# Meeting a greasy, acidic patch on TSR2

What must a small protein offer to hold on to a surface that is partly oily and partly charged? The target is the pre-rRNA-processing protein TSR2 homolog from Pentapetalae, possibly a single domain of it. Its site sets Met30 and the broad aromatic ring of Trp36 among acids (Glu29, Asp83, Glu85, Asp86) and polar asparagines (Asn26, Asn34, Asn81). A binder has to cover the oily part without stranding charge, and answer the acids without losing that cover.

Everything reported here, structures and outcomes alike, is computed; nothing has been measured at the bench.

Target sequence: MEPINVEKSRHGCLEQGISAVLSRWNGLEMAVQNQWGGRDSTRKAQQLSADILSWFSQSKAPPYVEDLENLLHERMLLSFNTDIEDGSIEEISNLNLECGRTIDDCT

The binder is a 74-residue minibinder. Its first strand (Lys5 to Lys10) runs beside target residues 81 to 86, with backbone hydrogen bonds from Gly6 and Ile8. Its second strand brings Leu20, Val22 and Leu24 to Met30 and Trp36. Its helix adds Lys54, Phe57, Phe58, Leu61, Ile62 and Thr65.

Starting binder sequence: GKHLKGIIRKEYDSNGNPILVVILVVVDDDDGSETPAAPLVLALNNDDIDEESKERFFRKLIYMTRKIEEEIAQ

In silico complex, binder last:
């Protein structure tokens, strides 16, 4: 009855959740505002959100938080020239995994 | 060439309050060596961030970033 609309709603809900979590991340905000990733820092932040969404689509259930932590650490260091050592990678990773776990609750 | 890297740490002040510390370093593209760009460590109390304090911190950080990037470009 509603297979396509359910898939789009679930995907869009997860995307909104990921974006909301990243918007609360001071480390990412600093990197973007200071352009530590260069002139493309804003686009790279949008791409990071897309990369996390893609990671969820490719991950087997259940996804491992350590994999997301490694992804975030590598992206911040290599794409944004930012070494995150304040413990927030674990926090942000857990918040994003919570979005993926409770996606049906977004509606 | 050389580029700027930001290091973001949680540290504690003398009273034991957590602070957010930003360290700016210059990285040598050829050998990866890191040199502190300035002796300045920016600190922000992460547990009690109001928007005005955060804006002042970010403005100072932006200013310092631009100054260091100008020095690298010379």
């Amino acid at each position: 009855m509603e297979p396509i609309n359910v898939e789009k709603s679930r995907h869009g809900c997860l995307e909104q959740g990921i974006s909301a979590v990243l918007s609360r991340w001071n480390g990412l905000e600093m990197a973007v505002q200071n352009q530590w990733g260069g002139r493309d820092s804003t686009r790279k932040a949008q791409q990071l959100s897309a990369d996390i969404l893609s990671w969820f689509s490719q991950s087997k259930a259940p996804p491992y938080v350590e994999d997301l932590e490694n992804l975030l650490h590598e992206r911040m260091l290599l794409s944004f020239n930012t070494d995150i050592e304040d413990g927030s990678i674990e926090e942000i990773s857990n918040l994003n995994l919570e979005c993926g776990r409770t996606i049906d609750d977004c509606t | 060439g050389k580029h700027l890297k930001g290091i973001i740490r949680k540290e504690y002040d003398s009273n034991g309050n957590p602070i957010l510390v930003v360290i700016l370093v210059v990285v040598d593209d050829d050998d990866g060596s890191e040199t502190p760009a300035a002796p300045l460590v920016l600190a922000l109390n992460n547990d009690d961030i109001d928007e005005e304090s955060k804006e002042r911190f970010f403005r100072k950080l932006i200013y310092m970033t631009r100054k260091i990037e100008e020095e690298i470009a010379q």

## The helix beside Asn34

Would I62A make the binder better? Probably, yes. Ile62 sits on the helix, where its backbone hydrogen-bonds to the target's Asn34. Ala62 keeps that bond, while Thr65 nearby loses its own hydrogen bond to Asn34. The contacts don't explain the gain; perhaps a smaller side chain simply suits this polar neighbor better. I62A joins the parent sequence.

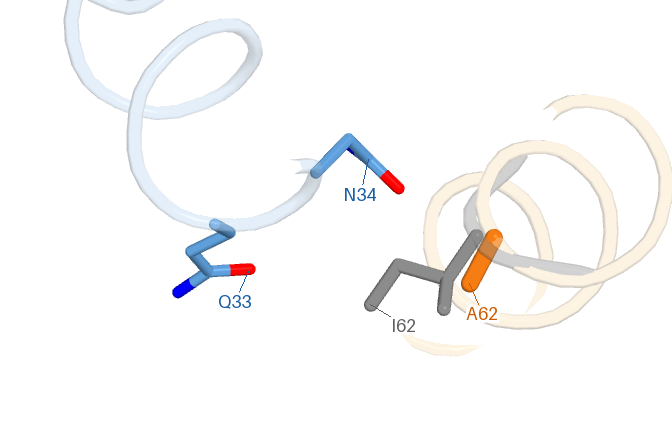
Close-up of I62A with target residues Gln33 and Asn34; the old side chain is gray, the new one orange and the target blue. In every panel, a dashed line is a polar contact in that particular model; the text counts only contacts that most of the models share.

What is the expected binding outcome of L4A/K54A/E69R? Probably diminished binding. On the first strand, Leu4 lightly touches the target's Trp36 and Asn81; Ala4 reaches only Asn81. On the helix, Lys54 forms a salt bridge with Glu29, and Ala54 has no steady contact. Arg69 does gain hydrogen bonds to the backbone of Asn34 and Gln35, but Phe57 and Phe58 lose packing on Met30, Glu29 and Gln33. Losing a positive charge opposite Glu29 may contribute, though the three mutations can't be separated here. The parent sequence stays as it was.

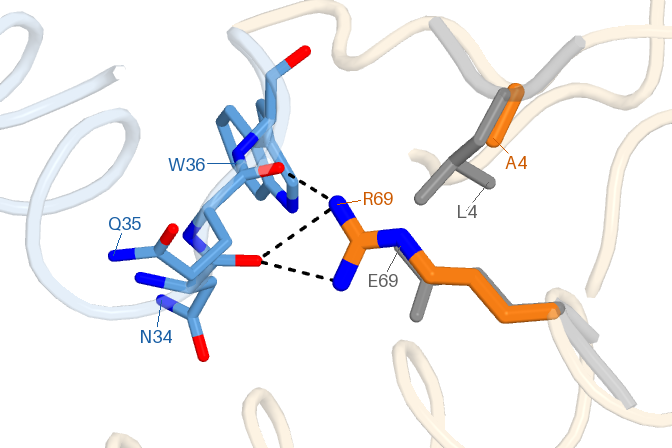
Close-up of E69R and L4A with target residues Asn34, Gln35 and Trp36.

## The second strand and the middle of the helix

Is binding to the target preserved, improved, or reduced following L20A? Reduced, and by a large margin, in the prediction. Leu20 lies on the second strand and packs against the target's Met30 and Asp86. With Ala20 the model no longer settles on a dependable placement, so no new contacts can be read. As this is a single mutation, the loss belongs to it: alanine probably offers too little oily surface here. Leu20 is kept.

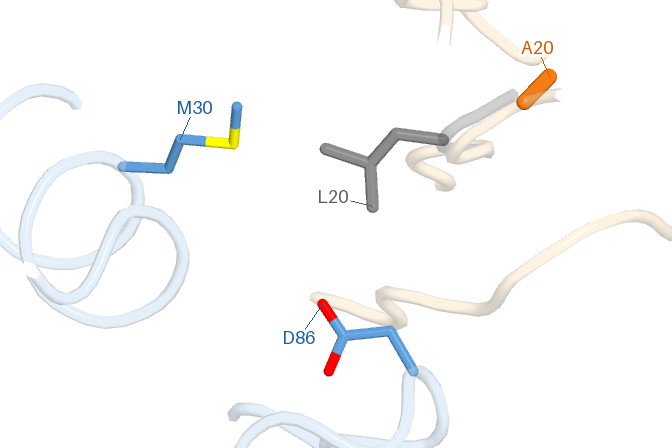
Close-up of L20A with target residues Met30 and Asp86.

Tell me if L61I compromises binding. It doesn't; the prediction is that it strengthens it. Leu61, mid-helix, packs on the target's Met30, Asn34 and Trp36. Ile61 keeps Met30 and Trp36 but gives up Asn34, which Thr65 now packs against. Lys54 gains a hydrogen bond to Asn26 and Ile8 reaches Ile84, while Phe57 loses Met30. The two side chains are equally oily and differ in shape, so the benefit may come from how the neighbors settle. L61I is carried forward.

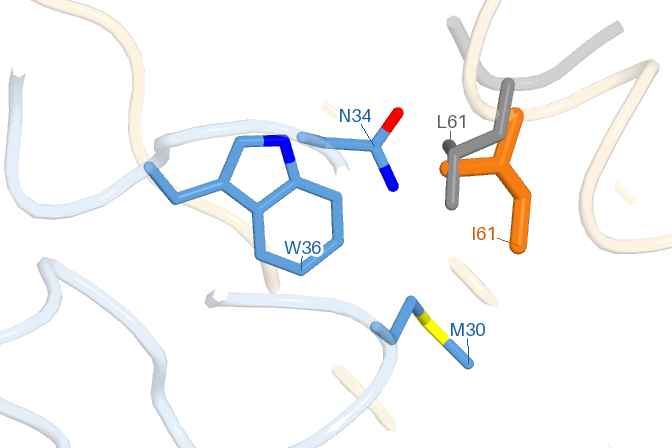
Close-up of L61I with target residues Met30, Asn34 and Trp36.

## The first strand and the loop

Report the expected binding outcome of G6A/N45E/E55P relative to the parent sequence. Likely improved. Gly6, on the first strand, shares backbone hydrogen bonds with the target's Asn81 and Asp83. Ala6 keeps them and adds packing on Trp36 and Thr82. Positions 45, in a loop, and 55, early in the helix, have no steady target contact before or after. Some packing disappears too: Ile7 on Asp83, and Ile8 on Gly27 and Met30. The new methyl group at position 6 is a plausible contributor, but nothing isolates it from the other two. All three mutations enter the parent sequence.

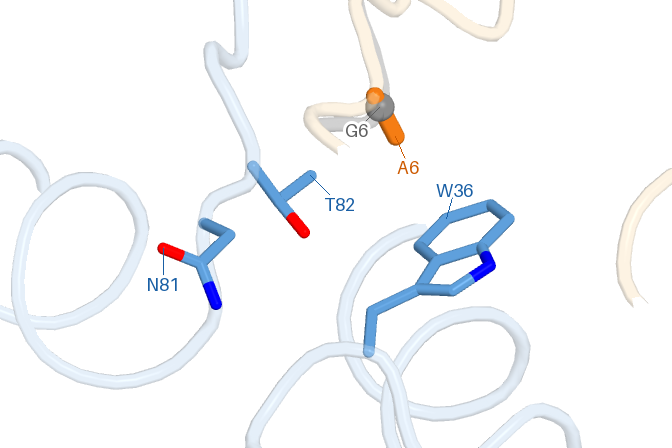
Close-up of G6A with target residues Trp36, Asn81 and Thr82.

After D48E/P55E/I61L, how well does this binder bind? Probably less well than before. Two of these mutations undo earlier ones. In the loop, Asp48 hydrogen-bonds to the target's Asn26, and Glu48, with the same charge but a longer side chain, has no steady contact. Leu61 still packs on Met30 and Trp36, and position 55 still touches nothing. Lys54 also loses its hydrogen bond to Asn26, while Ala62 regains a backbone bond to Asn34. Weaker contact with Asn26 may matter, but the blame can't be divided. The parent sequence is unchanged.

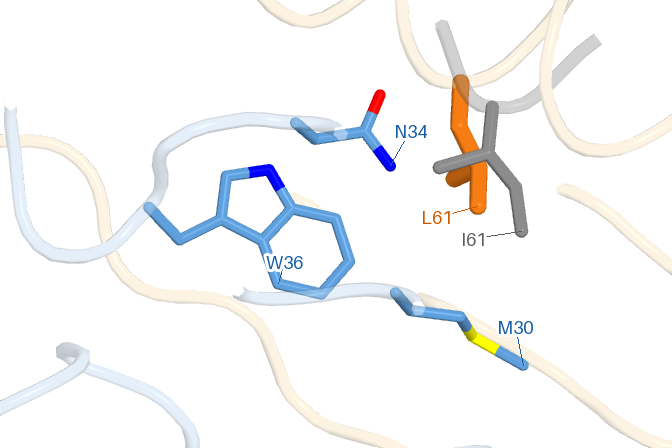
Close-up of I61L with target residues Met30, Asn34 and Trp36.

Would R9K/L20Q/E69K make the binder better? Probably not; it looks worse. On the first strand, Arg9 packs on the target's Glu85 and forms a salt bridge with it; Lys9 keeps only the packing. On the second, Leu20 packs on Asp86, whereas Gln20 hydrogen-bonds to it. Lys69, on the helix, gains hydrogen bonds to the backbone of Asn34 and Gln35, and Ile49 loses its packing on Asn26. Polar gains don't make up the difference, perhaps because glutamine gives up oily surface at position 20. None of the three is kept.

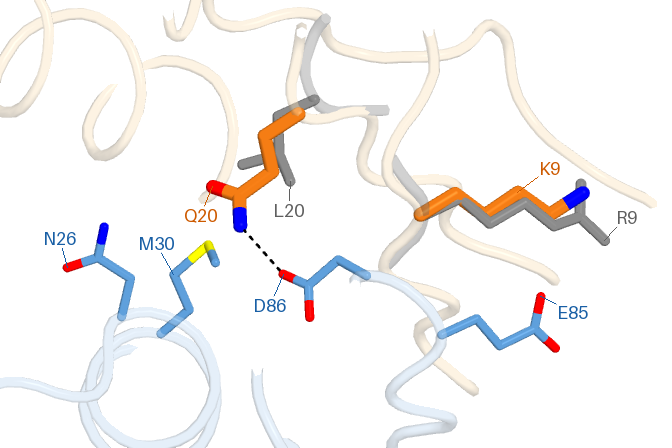
Close-up of L20Q and R9K with target residues Asn26, Met30, Glu85 and Asp86.

What is the expected binding outcome of I7K? Probably unchanged binding. Ile7, on the first strand, only grazes the target's Asp83 and Glu85, and Lys7 grazes Asp83 alone. Ile8 loses Ile84 and Arg9 loses its packing on Glu85. A positive charge near acids sounds helpful, but with so light a touch it probably has little to act on. The parent sequence keeps Ile7.

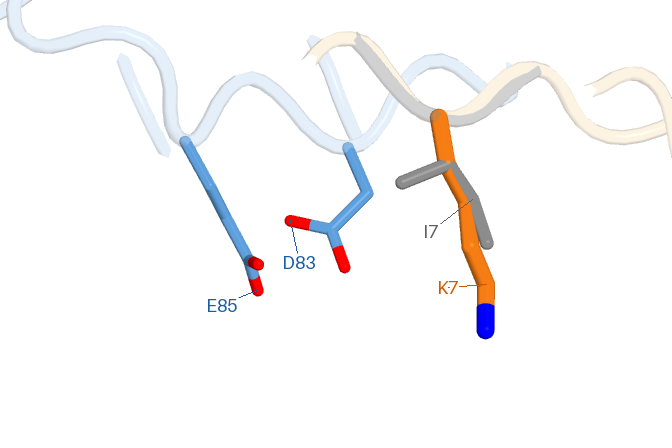
Close-up of I7K with target residues Asp83 and Glu85.

## Polar and charged swaps across the interface

Is binding to the target preserved, improved, or reduced following R9H/F58Y/T65H? Reduced, with a large predicted loss. His9 still packs on the target's Glu85 but has no salt bridge. On the helix, Tyr58 keeps Phe58's packing on Glu29 and Met30, and adds Gln33 and a hydrogen bond to Glu29. His65 holds Thr65's hydrogen bond to Trp36 but drops the packing on Asn34. Ile7 gains Asp83. So modest a change in contacts doesn't account for so large a fall, and the mutations can't be told apart. The parent sequence stands.

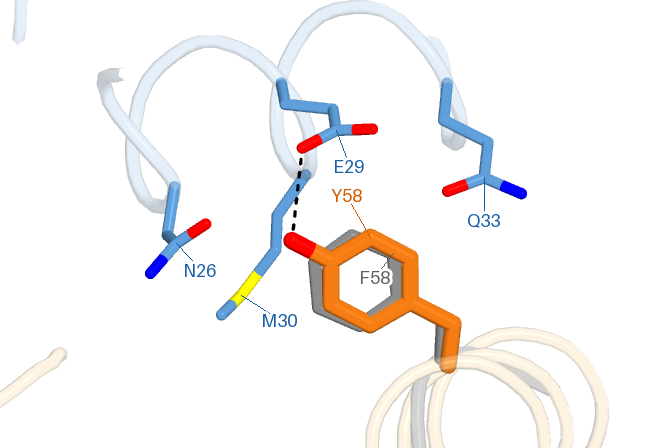
Close-up of F58Y with target residues Asn26, Glu29, Met30 and Gln33.

Tell me if K5E/L24E/A62L compromises binding. Yes, the model expects it to be badly compromised. On the first strand, Lys5 grazes the target's Asn81 and Asp83; Glu5 packs on Trp36 and Asn81 and pairs with Asn81 through the backbone. On the second, Glu24 keeps Leu24's packing on Trp36 and adds a hydrogen bond. Leu62 only grazes Gln33 and Asn34. Ile7 gains Asp83, but Leu4 loses Trp36, Ala6 loses Thr82 and Lys54 loses its bond to Asn26. Two new negative charges in an acid-rich site are a likely burden, though the shares are unknown. All three are dropped.

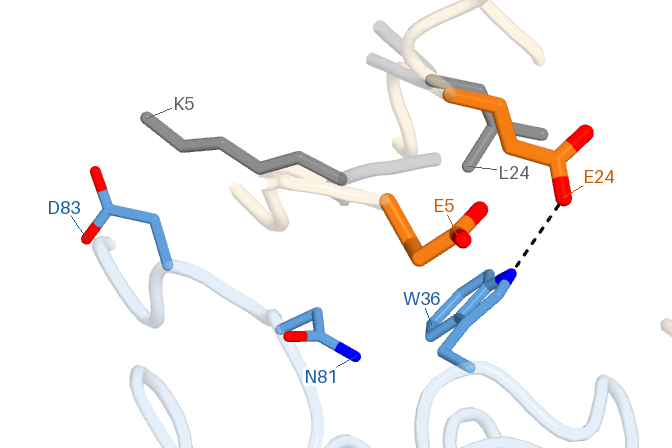
Close-up of K5E and L24E with target residues Trp36, Asn81 and Asp83.

Report the expected binding outcome of K10R relative to the parent sequence. Likely comparable. Lys10, at the end of the first strand, packs on the target's Asp86. Arg10 does the same and adds a hydrogen bond to that residue's backbone. Both side chains are positive beside an acid, which probably explains why the swap matters so little. Lys10 remains.

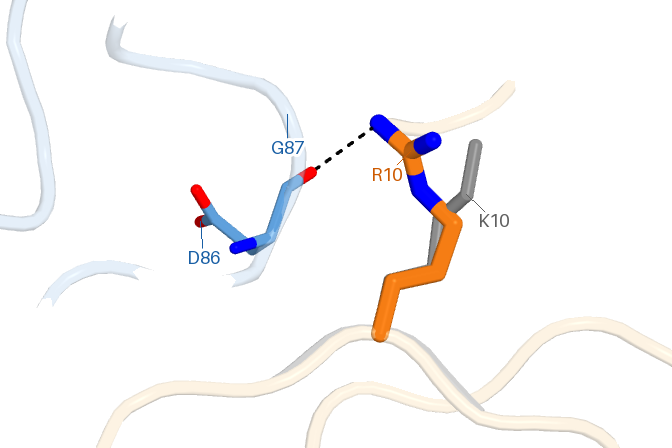
Close-up of K10R with target residues Asp86 and Gly87.

## The first strand beside the target's strand

After H3F/A6E/L20V, how well does this binder bind? Probably much less well than before. His3 merely brushes the target's Asn81. Ala6 packs on Trp36 and Thr82 and pairs with Asn81 and Asp83, and Leu20 packs on Asp86. The model finds no reliable placement for the variant, so its new contacts are unknown. A large, negative glutamate in place of a small alanine near Asp83 is one likely problem, but the step doesn't separate it from the others. The parent sequence is retained.

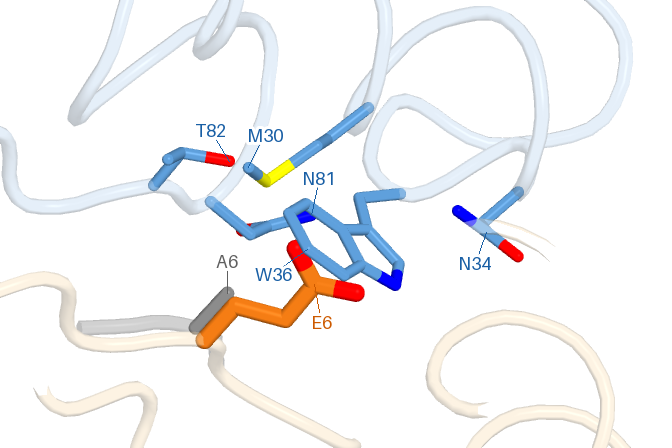
Close-up of A6E, laid onto the earlier design's pose, with target residues Met30, Asn34, Trp36, Asn81 and Thr82.

Would A6P/I61L/I72L make the binder better? Probably not; it looks worse. Pro6 still packs on the target's Trp36 and Thr82 and still pairs with Asp83, but its backbone bond to Asn81 is gone. Leu61 adds Asn34 to Met30 and Trp36, and position 72, near the helix end, touches nothing either way. Ile7 gains Asp83 and Glu85, and Ala62 a backbone bond to Asn34, while Leu4 loses Trp36 and Lys54 loses Asn26. Proline's limited capacity for backbone hydrogen bonds may be part of the cost. None is carried forward.

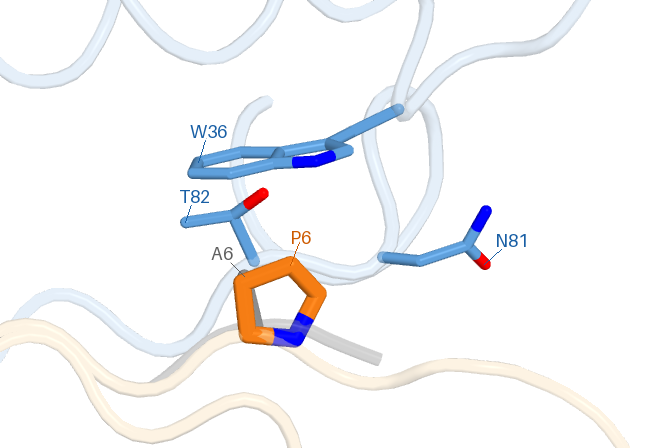
Close-up of A6P with target residues Trp36, Asn81 and Thr82.

What is the expected binding outcome of R9N? Probably unchanged binding. Arg9's packing and salt bridge with the target's Glu85 give way to a light touch from Asn9 on Glu85 and Asp86, and Ile8 loses Ile84. Asparagine has no charge to offer Glu85, so in the prediction this salt bridge seems dispensable, perhaps because it lies at the polar edge. Arg9 stays in the parent sequence.

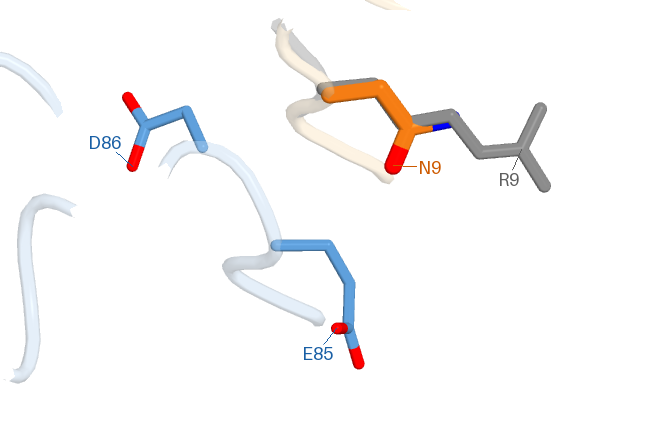
Close-up of R9N with target residues Glu85 and Asp86.

Is binding to the target preserved, improved, or reduced following I8K/R9K/K10N? Reduced, and heavily, according to the model. Ile8 packs on the target's Thr82, Ile84 and Asp86 and shares backbone hydrogen bonds with Asp83, Glu85 and Asp86. Its neighbors Arg9 and Lys10 meet Glu85 and Asp86. No trustworthy arrangement emerges for the variant. Replacing oily Ile8 with a charged lysine is a likely cause, though not an isolated one. The original trio stays.

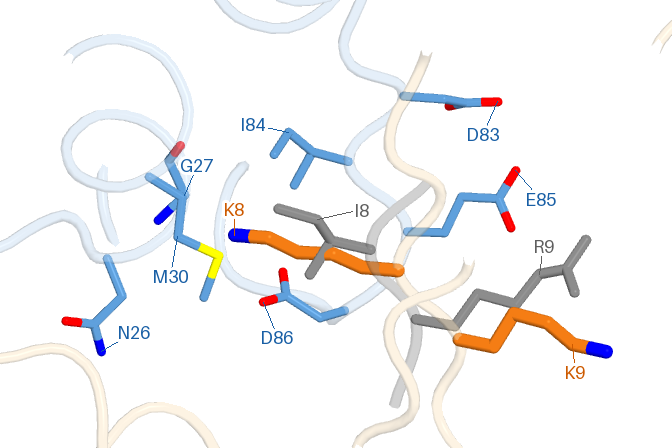
Close-up of I8K and R9K, laid onto the earlier design's pose, with target residues Asn26, Gly27, Met30, Asp83, Ile84, Glu85 and Asp86.

## The helix end and the two strands

Tell me if E69R compromises binding. No, binding is predicted to stay intact. Glu69, late in the helix, just grazes the target's Asn34, while Arg69 hydrogen-bonds to the backbone of Asn34 and Gln35. These extra bonds bring no predicted gain, perhaps because they replace contacts with water. The result also suggests that E69R was not the main trouble when it appeared with L4A and K54A. Glu69 is kept.

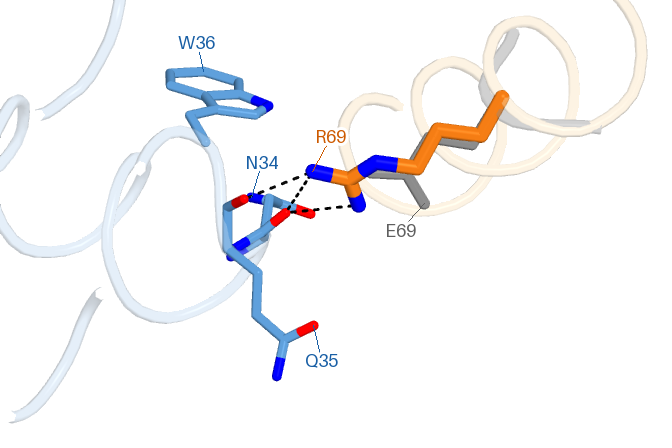
Close-up of E69R with target residues Asn34, Gln35 and Trp36.

Report the expected binding outcome of K5R/L20E/L24I relative to the parent sequence. Likely impaired, and severely. Arg5 now packs on the target's Leu77. Glu20 replaces Leu20's packing with a negative charge close to Asp86, and Ile24 loses Leu24's hold on Trp36. Ala6, Ile49 and Thr65 lose packing on Thr82, Asn26 and Asn34, while Ala62 gains a backbone bond to Asn34. Repulsion between Glu20 and Asp86 is a likely factor among several. The parent sequence is unchanged.

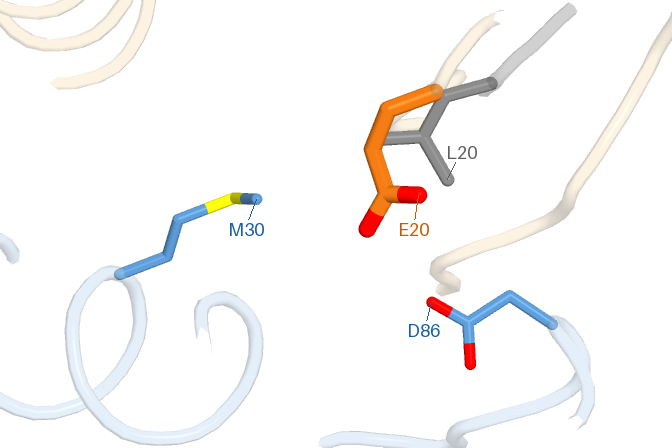
Close-up of L20E with target residues Met30 and Asp86.

## The finished interface

The best design overall is therefore the parent sequence carrying G6A, N45E, E55P, L61I and I62A. It is predicted to bind far better than the starting binder.

Final binder sequence: GKHLKAIIRKEYDSNGNPILVVILVVVDDDDGSETPAAPLVLALENDDIDEESKPRFFRKIAYMTRKIEEEIAQ

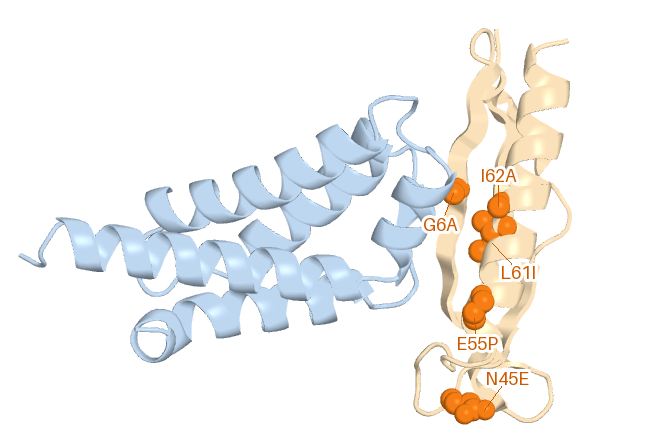
The whole final complex, with the target pale blue, the binder pale orange and the side chains that differ from the start shown as orange spheres.

## What this target wants from a binder

The predictions favor an oily center. Position 20 wants leucine: alanine alone is costly, and glutamine, valine and glutamate all appear in weaker variants. Leucine at 24, against Trp36, and isoleucine at 8, beside the target's strand, also look worth keeping, though their replacements were only tried in company. At 61, isoleucine is favored over leucine.

Small side chains suit two places. Alanine at 62 helps by itself; alanine at 6 arrives in a favorable group, while proline and glutamate there appear only in poorer ones.

The acidic rim is more forgiving. Arginine or lysine serves at 10, and position 9 tolerates asparagine, so a salt bridge with Glu85 is optional. Lys54, facing Glu29 and Asn26, is sensible to keep, with less certainty. Positions 7 and 69 accept a positive charge without evident benefit.

What to avoid, above all, is trading the oily center for polar groups or adding negative charge beside the target's acids. An extra hydrogen bond doesn't reliably repay either.